# A nanobody on the helical face of a bacterial toxin

The surface we are looking at is mostly helical. It offers a hydrophobic patch of leucines, valines and a phenylalanine, two acidic side chains beside that patch, and a short loop with backbone available for hydrogen bonds. It belongs to the plasmid maintenance system killer protein from Pseudomonadota, and our binder is a nanobody.

Here is the target: MNIHKNARLTPLRREEMALADLFQTGKTGKIDAKMHKRILVRLDRLEVSEKPEDMNMPGFDFHSLKGFNPTRYTVHVNGPWRITFEFDGNDAAQVDFEQYH

And here is the starting nanobody: EVQLVESGGGVVQPGGSLRLSCAASGFTFEYSALYWYRQAAGIERELIASISMLGRTNYVDSVKGRFTISRDNSENTMYLQMNSLRAEDTGLYYCTATDLLQFLLLGRRVDYWGQGTLVTVSS

Structure prediction before any mutation:
């Protein structure tokens, strides 16, 4: 567990196999079914978003993260887990799934 | 290899109907958002209908009530039912997919495009 905020794991390196298993099998020891559904709902919204504020949806706890250039944003998934991202023009970029501490 | 293959285009009279199909392979279809674009001669491609991974649909105003997008994840196929066709619906129709699994794994949008199927509405 990172005590300090980790701006970014190498994208998906530590979680890459769990996320792939989640999407392909729907089963992993690290990601339960509730978390799976919440990830999919948030990715579904992020895919159609044209600006960060489009992710400001009820229940998402959308906000910016301090200390990043360009600005990074976060939405809550479950427990300490969040989807983080930035925007490159009208497209989300540098999307990650990480623990927020 | 990713493939999106459109079919069902053709010539139809105004007021007629066509059903387009988009057969997909080479990616995880069920974890993808899907779109129909069309391009008339001399005009930029326009998004006309979308269906999200979770089944949420959207349409541009010019086709609402006339076109219906749908998907069948068991057959890896998307459809566009086009009713009450008009001359301005003439164009090349493309299916596209945004791979949300790759979006999360790569951290950026990954889009696939078909080659298109021609729809001509003429009297």
């Amino acid at each position: 567990m990172n005590i300090h905020k980790n701006a970014r794991l190498t994208p998906l390196r530590r979680e890459e196999m769990a996320l792939a298993d989640l999407f392909q099998t729907g089963k992993t020891g690290k990601i339960d079914a509730k978390m799976h559904k919440r990830i999919l709902v948030r990715l579904d919204r992020l895919e159609v978003s044209e600006k960060p504020e489009d992710m400001n949806m009820p229940g998402f706890d959308f906000h910016s993260l301090k200390g990043f250039n360009p600005t990074r944003y976060t939405v809550h998934v479950n427990g300490p887990w969040r989807i983080t991202f930035e925007f490159d023009g009208n497209d989300a970029a540098q999307v990650d799934f990480e623990q927020y501490h | 290899e990713v493939q999106l293959v459109e079919s069902g285009g053709g010539v139809v009279q105004p007021g007629g109907s066509l059903r387009l199909s988009c057969a997909a392979s080479g990616f995880t279809f069920e974890y993808s958002a899907l779109y129909w674009y069309r391009q008339a001669a001399g005009i930029e491609r326009e998004l006309i209908a979308s269906i999200s991974m979770l089944g949420r649909t959207n349409y541009v105003d010019s086709v609402k009530g006339r076109f219906t997008i749908s998907r069948d994840n068991s057959e890896n196929t998307m459809y566009l039912q086009m009713n009450s066709l008009r001359a301005e619906d003439t164009g090349l129709y493309y299916c596209t997919a945004t791979d949300l699994l790759q979006f999360l794994l790569l951290g950026r949008r990954v889009d696939y495009w078909g080659q298109g199927t021609l729809v001509t509405v003429s009297s």

Every structure, and every rise or fall in binding, comes from computation and has not been checked by experiment. Numbering runs straight along each chain, without an antibody scheme.

Let's get our bearings. The binder's Y31, L101 and L104 gather around target F23. CDR2 faces target D44, while binder A33, Y35, T98, L100, F103 and R109 surround target E47. In CDR3, G107 pairs its backbone with that of target Q94 and V95. Each variant is built on, and compared with, the best design so far, which we call the current lead.

## S52D and L100I

Our first variant combines S52D with L100I, and it ranks lower. In the lead, binder S52 hydrogen-bonds to target D44, and binder L100 rests against target E47. The variant yields no reliable structure, and this comparison cannot divide the blame between the swaps.

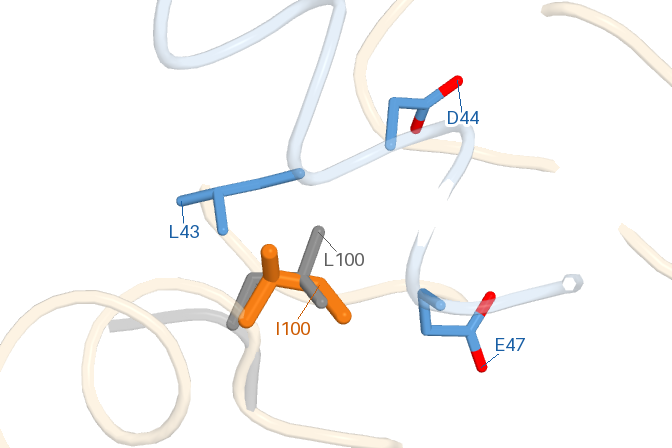
L100I is overlaid on the earlier pose near target L43, D44 and E47, with the old side chain gray, the new one orange and target residues blue. Each close-up shows one of several predicted models, with close polar atoms joined by dashes; the text counts only contacts that most of the models share.

## S52D

With S52D alone, computed binding goes down too. A hydroxyl that bonds to target D44 becomes a carboxylate. Repulsion between the acids may matter in this setting, though we have no trustworthy pose to check.

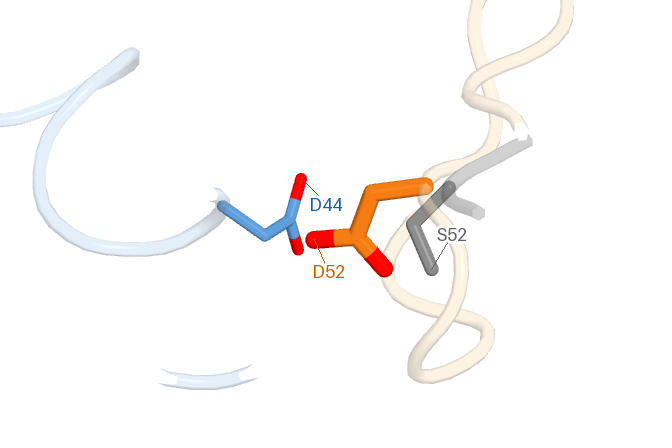
S52D is shown beside target D44.

## L54I and L100I

Pairing L54I with L100I weakens the modelled interaction. Binder L54, in CDR2, normally lies against target V41 and D44. Isoleucine branches closer to the backbone than leucine and may fit less well at either site, but the variant cannot be placed with confidence.

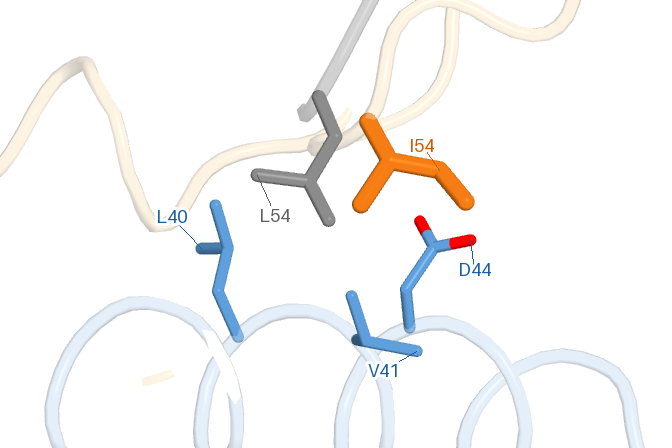
L54I appears with target L40, V41 and D44.

## Y31F

Y31F, in CDR1, is predicted to bind more weakly. The tyrosine contacts target F23 and L40, and phenylalanine keeps the ring while dropping the hydroxyl. That suggests a role for the hydroxyl, although the starting contacts show none and the variant's pose is uncertain.

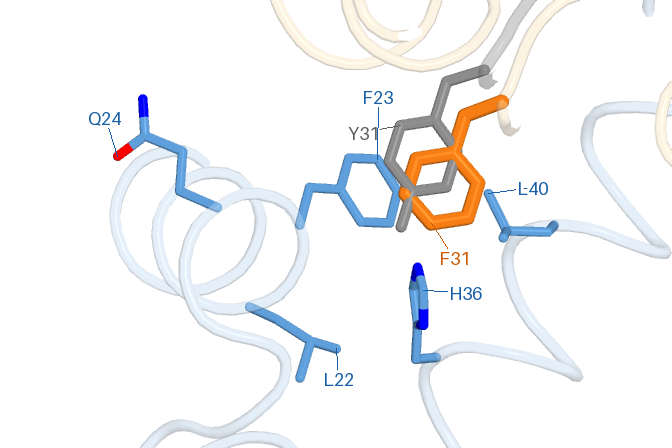
Y31F is drawn among target L22, F23, Q24, H36 and L40.

## L104K

Predicted binding is reduced by L104K. This CDR3 leucine nestles among target L19, F23 and L43. No dependable structure emerges, but burying a charge among such oily neighbours is probably costly.

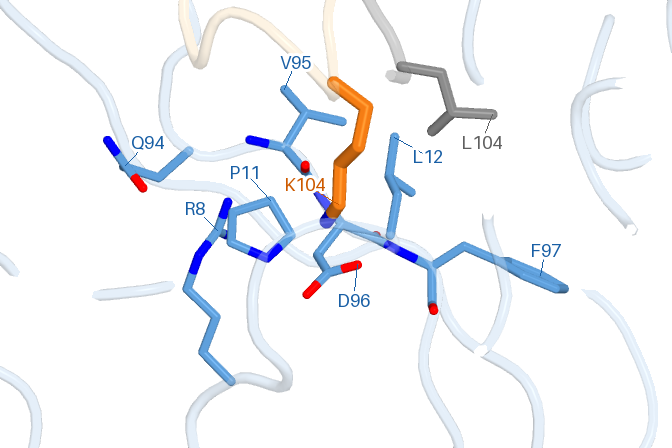
L104K is overlaid on the earlier pose with target R8, P11, L12 and Q94 through F97.

## T98S

T98S leaves predicted binding about unchanged. Binder T98 leans on target E47, whereas the serine hydrogen-bonds to it. The trade seems roughly even, and the lead keeps its threonine.

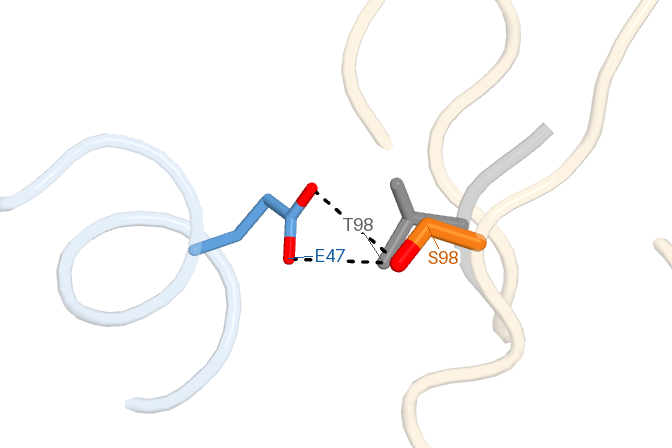
T98S is shown next to target E47.

## Y35K

With Y35K, the nanobody is predicted to bind far more tightly. The CDR1 tyrosine touches target E47 and gives it a hydrogen bond; the lysine forms a salt bridge instead. An acid so enclosed by the binder probably benefits from a full positive charge nearby. This variant becomes the current lead.

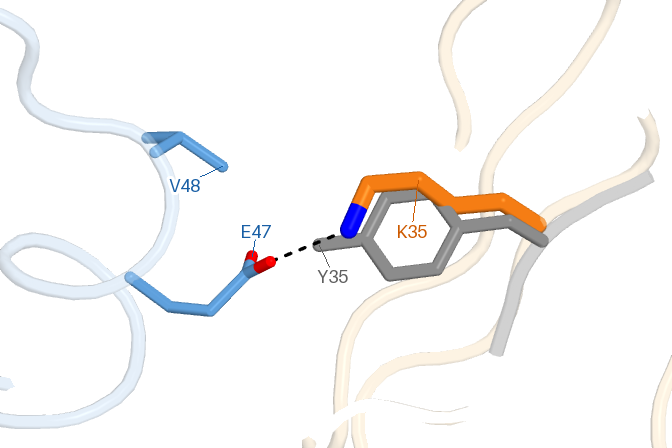
Y35K appears with target E47 and V48.

## Y31M

Back at position 31, Y31M ranks lower. In the current lead, binder Y31 contacts target F23, H36 and L40, and hydrogen-bonds to H36. Methionine keeps F23 and L40 but loses H36. Taken with the phenylalanine result, this suggests that hydrophobic bulk alone cannot replace the tyrosine.

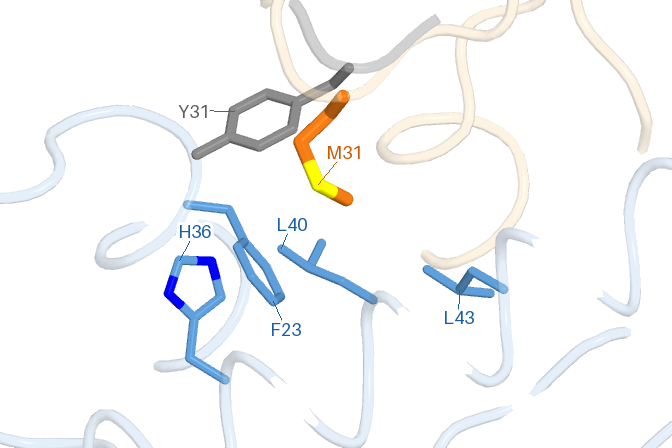
Y31M is drawn with target F23, H36, L40 and L43.

## M53S

Computed binding goes up with M53S. Binder M53 lies against target L40 and D44, with its backbone hydrogen-bonded to D44. Serine gives up the packing, keeps the backbone bond and adds a side-chain bond to the same acid.

Elsewhere, binder S52 trades its hydrogen bond to D44 for simple contact, L54 moves from target D44 to K37, and L104 loses target L19. The new polar contact plausibly outweighs the losses. We carry S53 forward alongside K35.

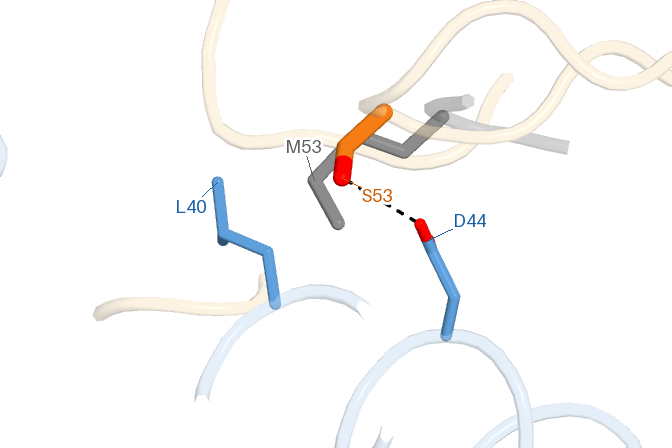
M53S is shown with target L40 and D44.

## L100F and F103P

Two CDR3 swaps, L100F and F103P, make the modelled interaction much weaker. In the lead, binder L100 touches target L43, D44 and E47, while F103 fits against target L46, E47, A92 and V95. A ring at 100 might crowd the helix, and proline at 103 removes a broad contact and constrains the backbone. Without a credible pose, either or both could be responsible.

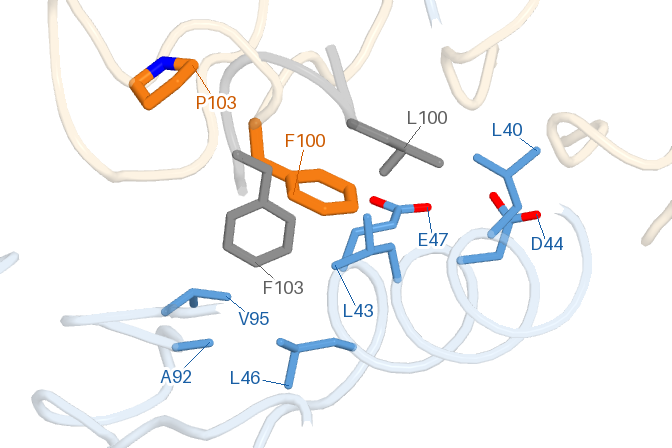
L100F and F103P are overlaid on the earlier pose near target L43, D44, L46, E47, A92 and V95.

## S53R and R56I

The variant carrying S53R and R56I ranks far lower. Arginine at 53 retains the backbone bond to target D44, but its side chain merely rests against the acid. Binder R56 has no stable contact in the current lead, and its replacement reaches target R45.

The nanobody also shifts: Y31 loses its bond to target H36, and L54 leaves target K37 and L40. New contacts from binder S50 and S52 apparently fail to compensate, and we cannot separate the two swaps.

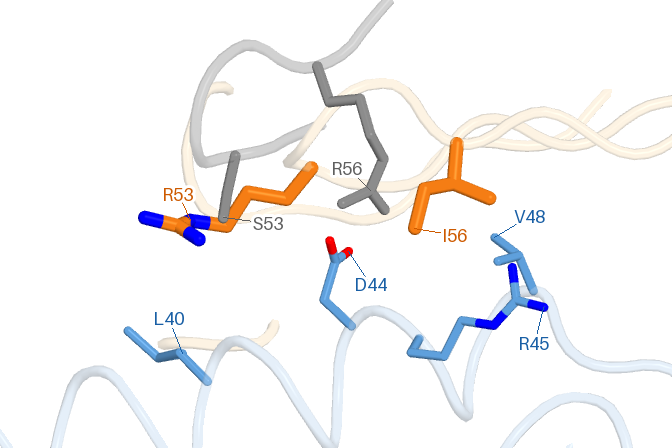
S53R and R56I appear with target L40, D44, R45 and V48.

## S52D and D99S

S52D returns, now with D99S, and predicted binding is greatly improved. Binder D99 has no lasting target contact, but S99 hydrogen-bonds to target E16. The pose moves, and binder T28 also engages E16 through backbone and side chain. Among the losses are the Y31 bond to target H36 and the R109 salt bridge to target E47.

Notice that binder D52 sits against target D44, like charge beside like charge. Removing an acid at 99 may let the binder approach E16, but that swap is never tested alone, and the lead has changed since S52D ranked lower. The credit goes to the pair, and both enter the current lead.

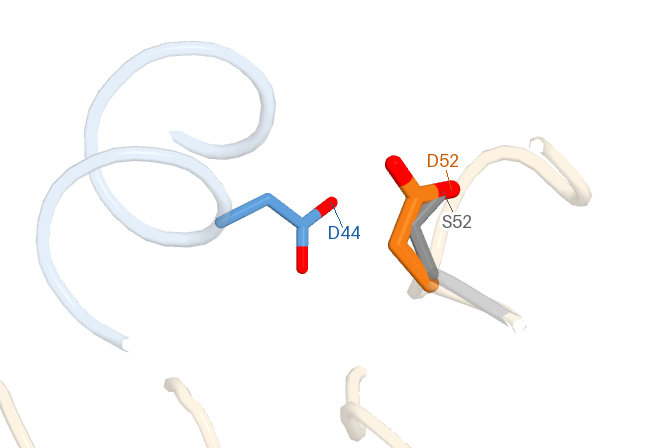
S52D is shown beside target D44, with the old binder overlaid on the new pose.

## Q102R

Q102R ranks about level with the lead. Binder Q102 touches target L12 and E16 and hydrogen-bonds to the latter. Arginine makes a salt bridge with E16 but also approaches the positive target R13, so attraction and repulsion may cancel. We keep the glutamine.

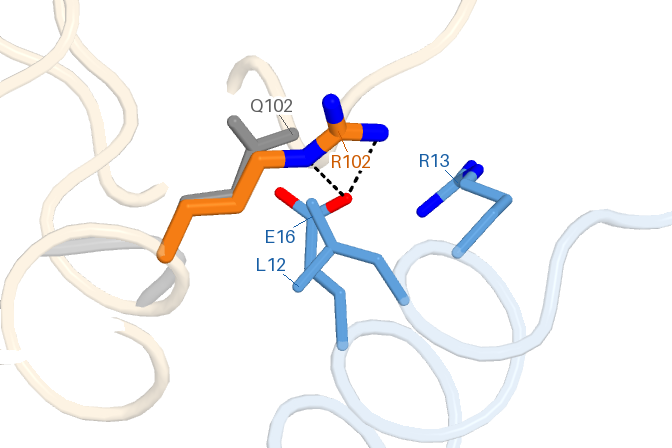
Q102R is drawn with target L12, R13 and E16.

## F27T

After F27T, computed binding goes down. This CDR1 phenylalanine only grazes target R13 and E16, and threonine makes no persistent contact. Its neighbour T28, however, loses its whole hold on E16, even as binder R109 regains its bridge to target E47. Perhaps the ring positions the loop.

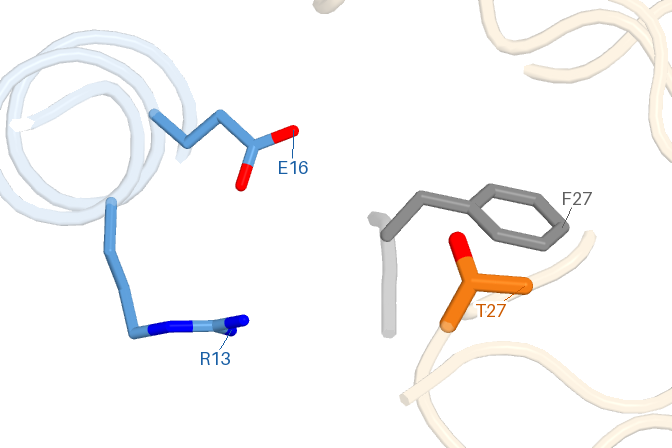
F27T appears near target R13 and E16.

## L105D

L105D is predicted to bind far more weakly. The CDR3 leucine lies across target L12, E15, E16 and L19. Aspartate holds none of these, the pose shifts, and binder T28 comes away from E16. Lost hydrophobic contact and a negative charge facing two glutamates are both likely costs.

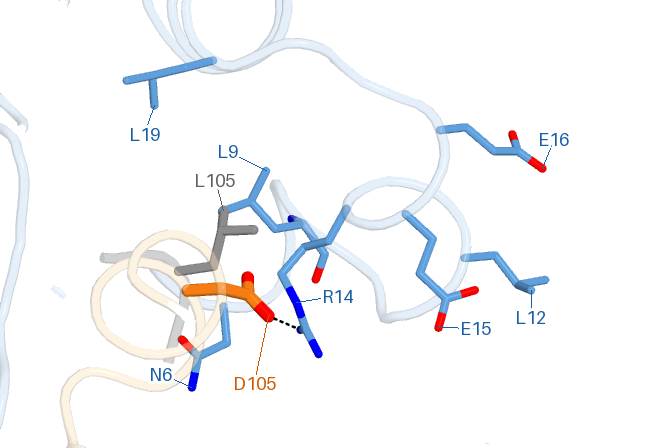
L105D is shown with nearby target residues, including L12, E15, E16 and L19.

## F27N

The modelled interaction gets weaker with F27N. Asparagine loses the light touch on target R13 and E16, and binder T28 again lets go of E16, although L54 and L104 gain some packing. Two smaller polar replacements now agree, supporting the idea that F27 shapes CDR1.

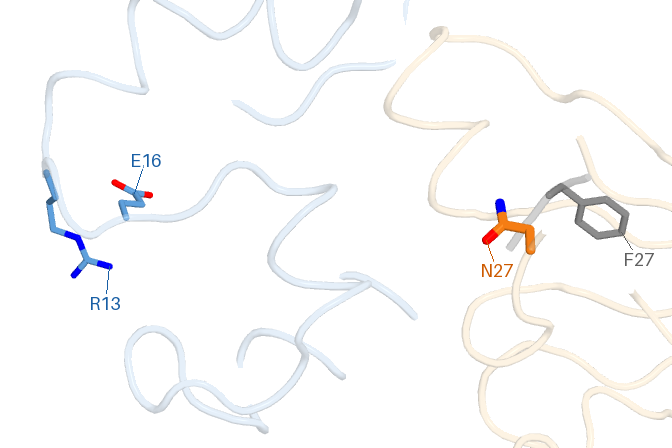
F27N is drawn near target R13 and E16.

## Y35K, S52D, M53S and D99S together

The best design overall carries these four swaps and ranks far higher than the start, with a confidently predicted interface.

Here is its sequence: EVQLVESGGGVVQPGGSLRLSCAASGFTFEYSALKWYRQAAGIERELIASIDSLGRTNYVDSVKGRFTISRDNSENTMYLQMNSLRAEDTGLYYCTATSLLQFLLLGRRVDYWGQGTLVTVSS

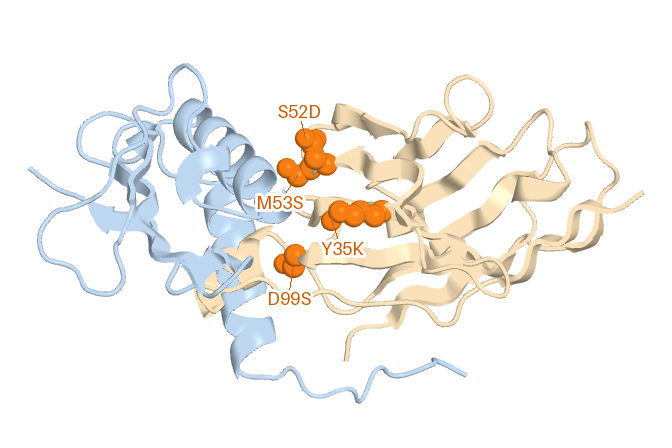
The whole complex shows the target in pale blue and the binder in pale orange, with K35, D52, S53 and S99 as orange spheres.

## What this target wants

The predictions favor a suitable partner for each of three target acids: lysine at binder position 35 for E47, a small hydrogen-bond donor at 53 for D44, and polar T28, S99 and Q102 for E16. The support for S99 comes only in company with D52, so treat those as a pair.

They also favor keeping the binder's hydrophobic CDR3 residues, L100, L101, F103, L104 and L105, along with tyrosine at 31 and phenylalanine at 27. Avoid lysine at 104, aspartate at 105 and small polar residues at 27. Finally, look at the neighbours before adding a charge: arginine at 102 makes a salt bridge, yet beside target R13 it brings no predicted gain.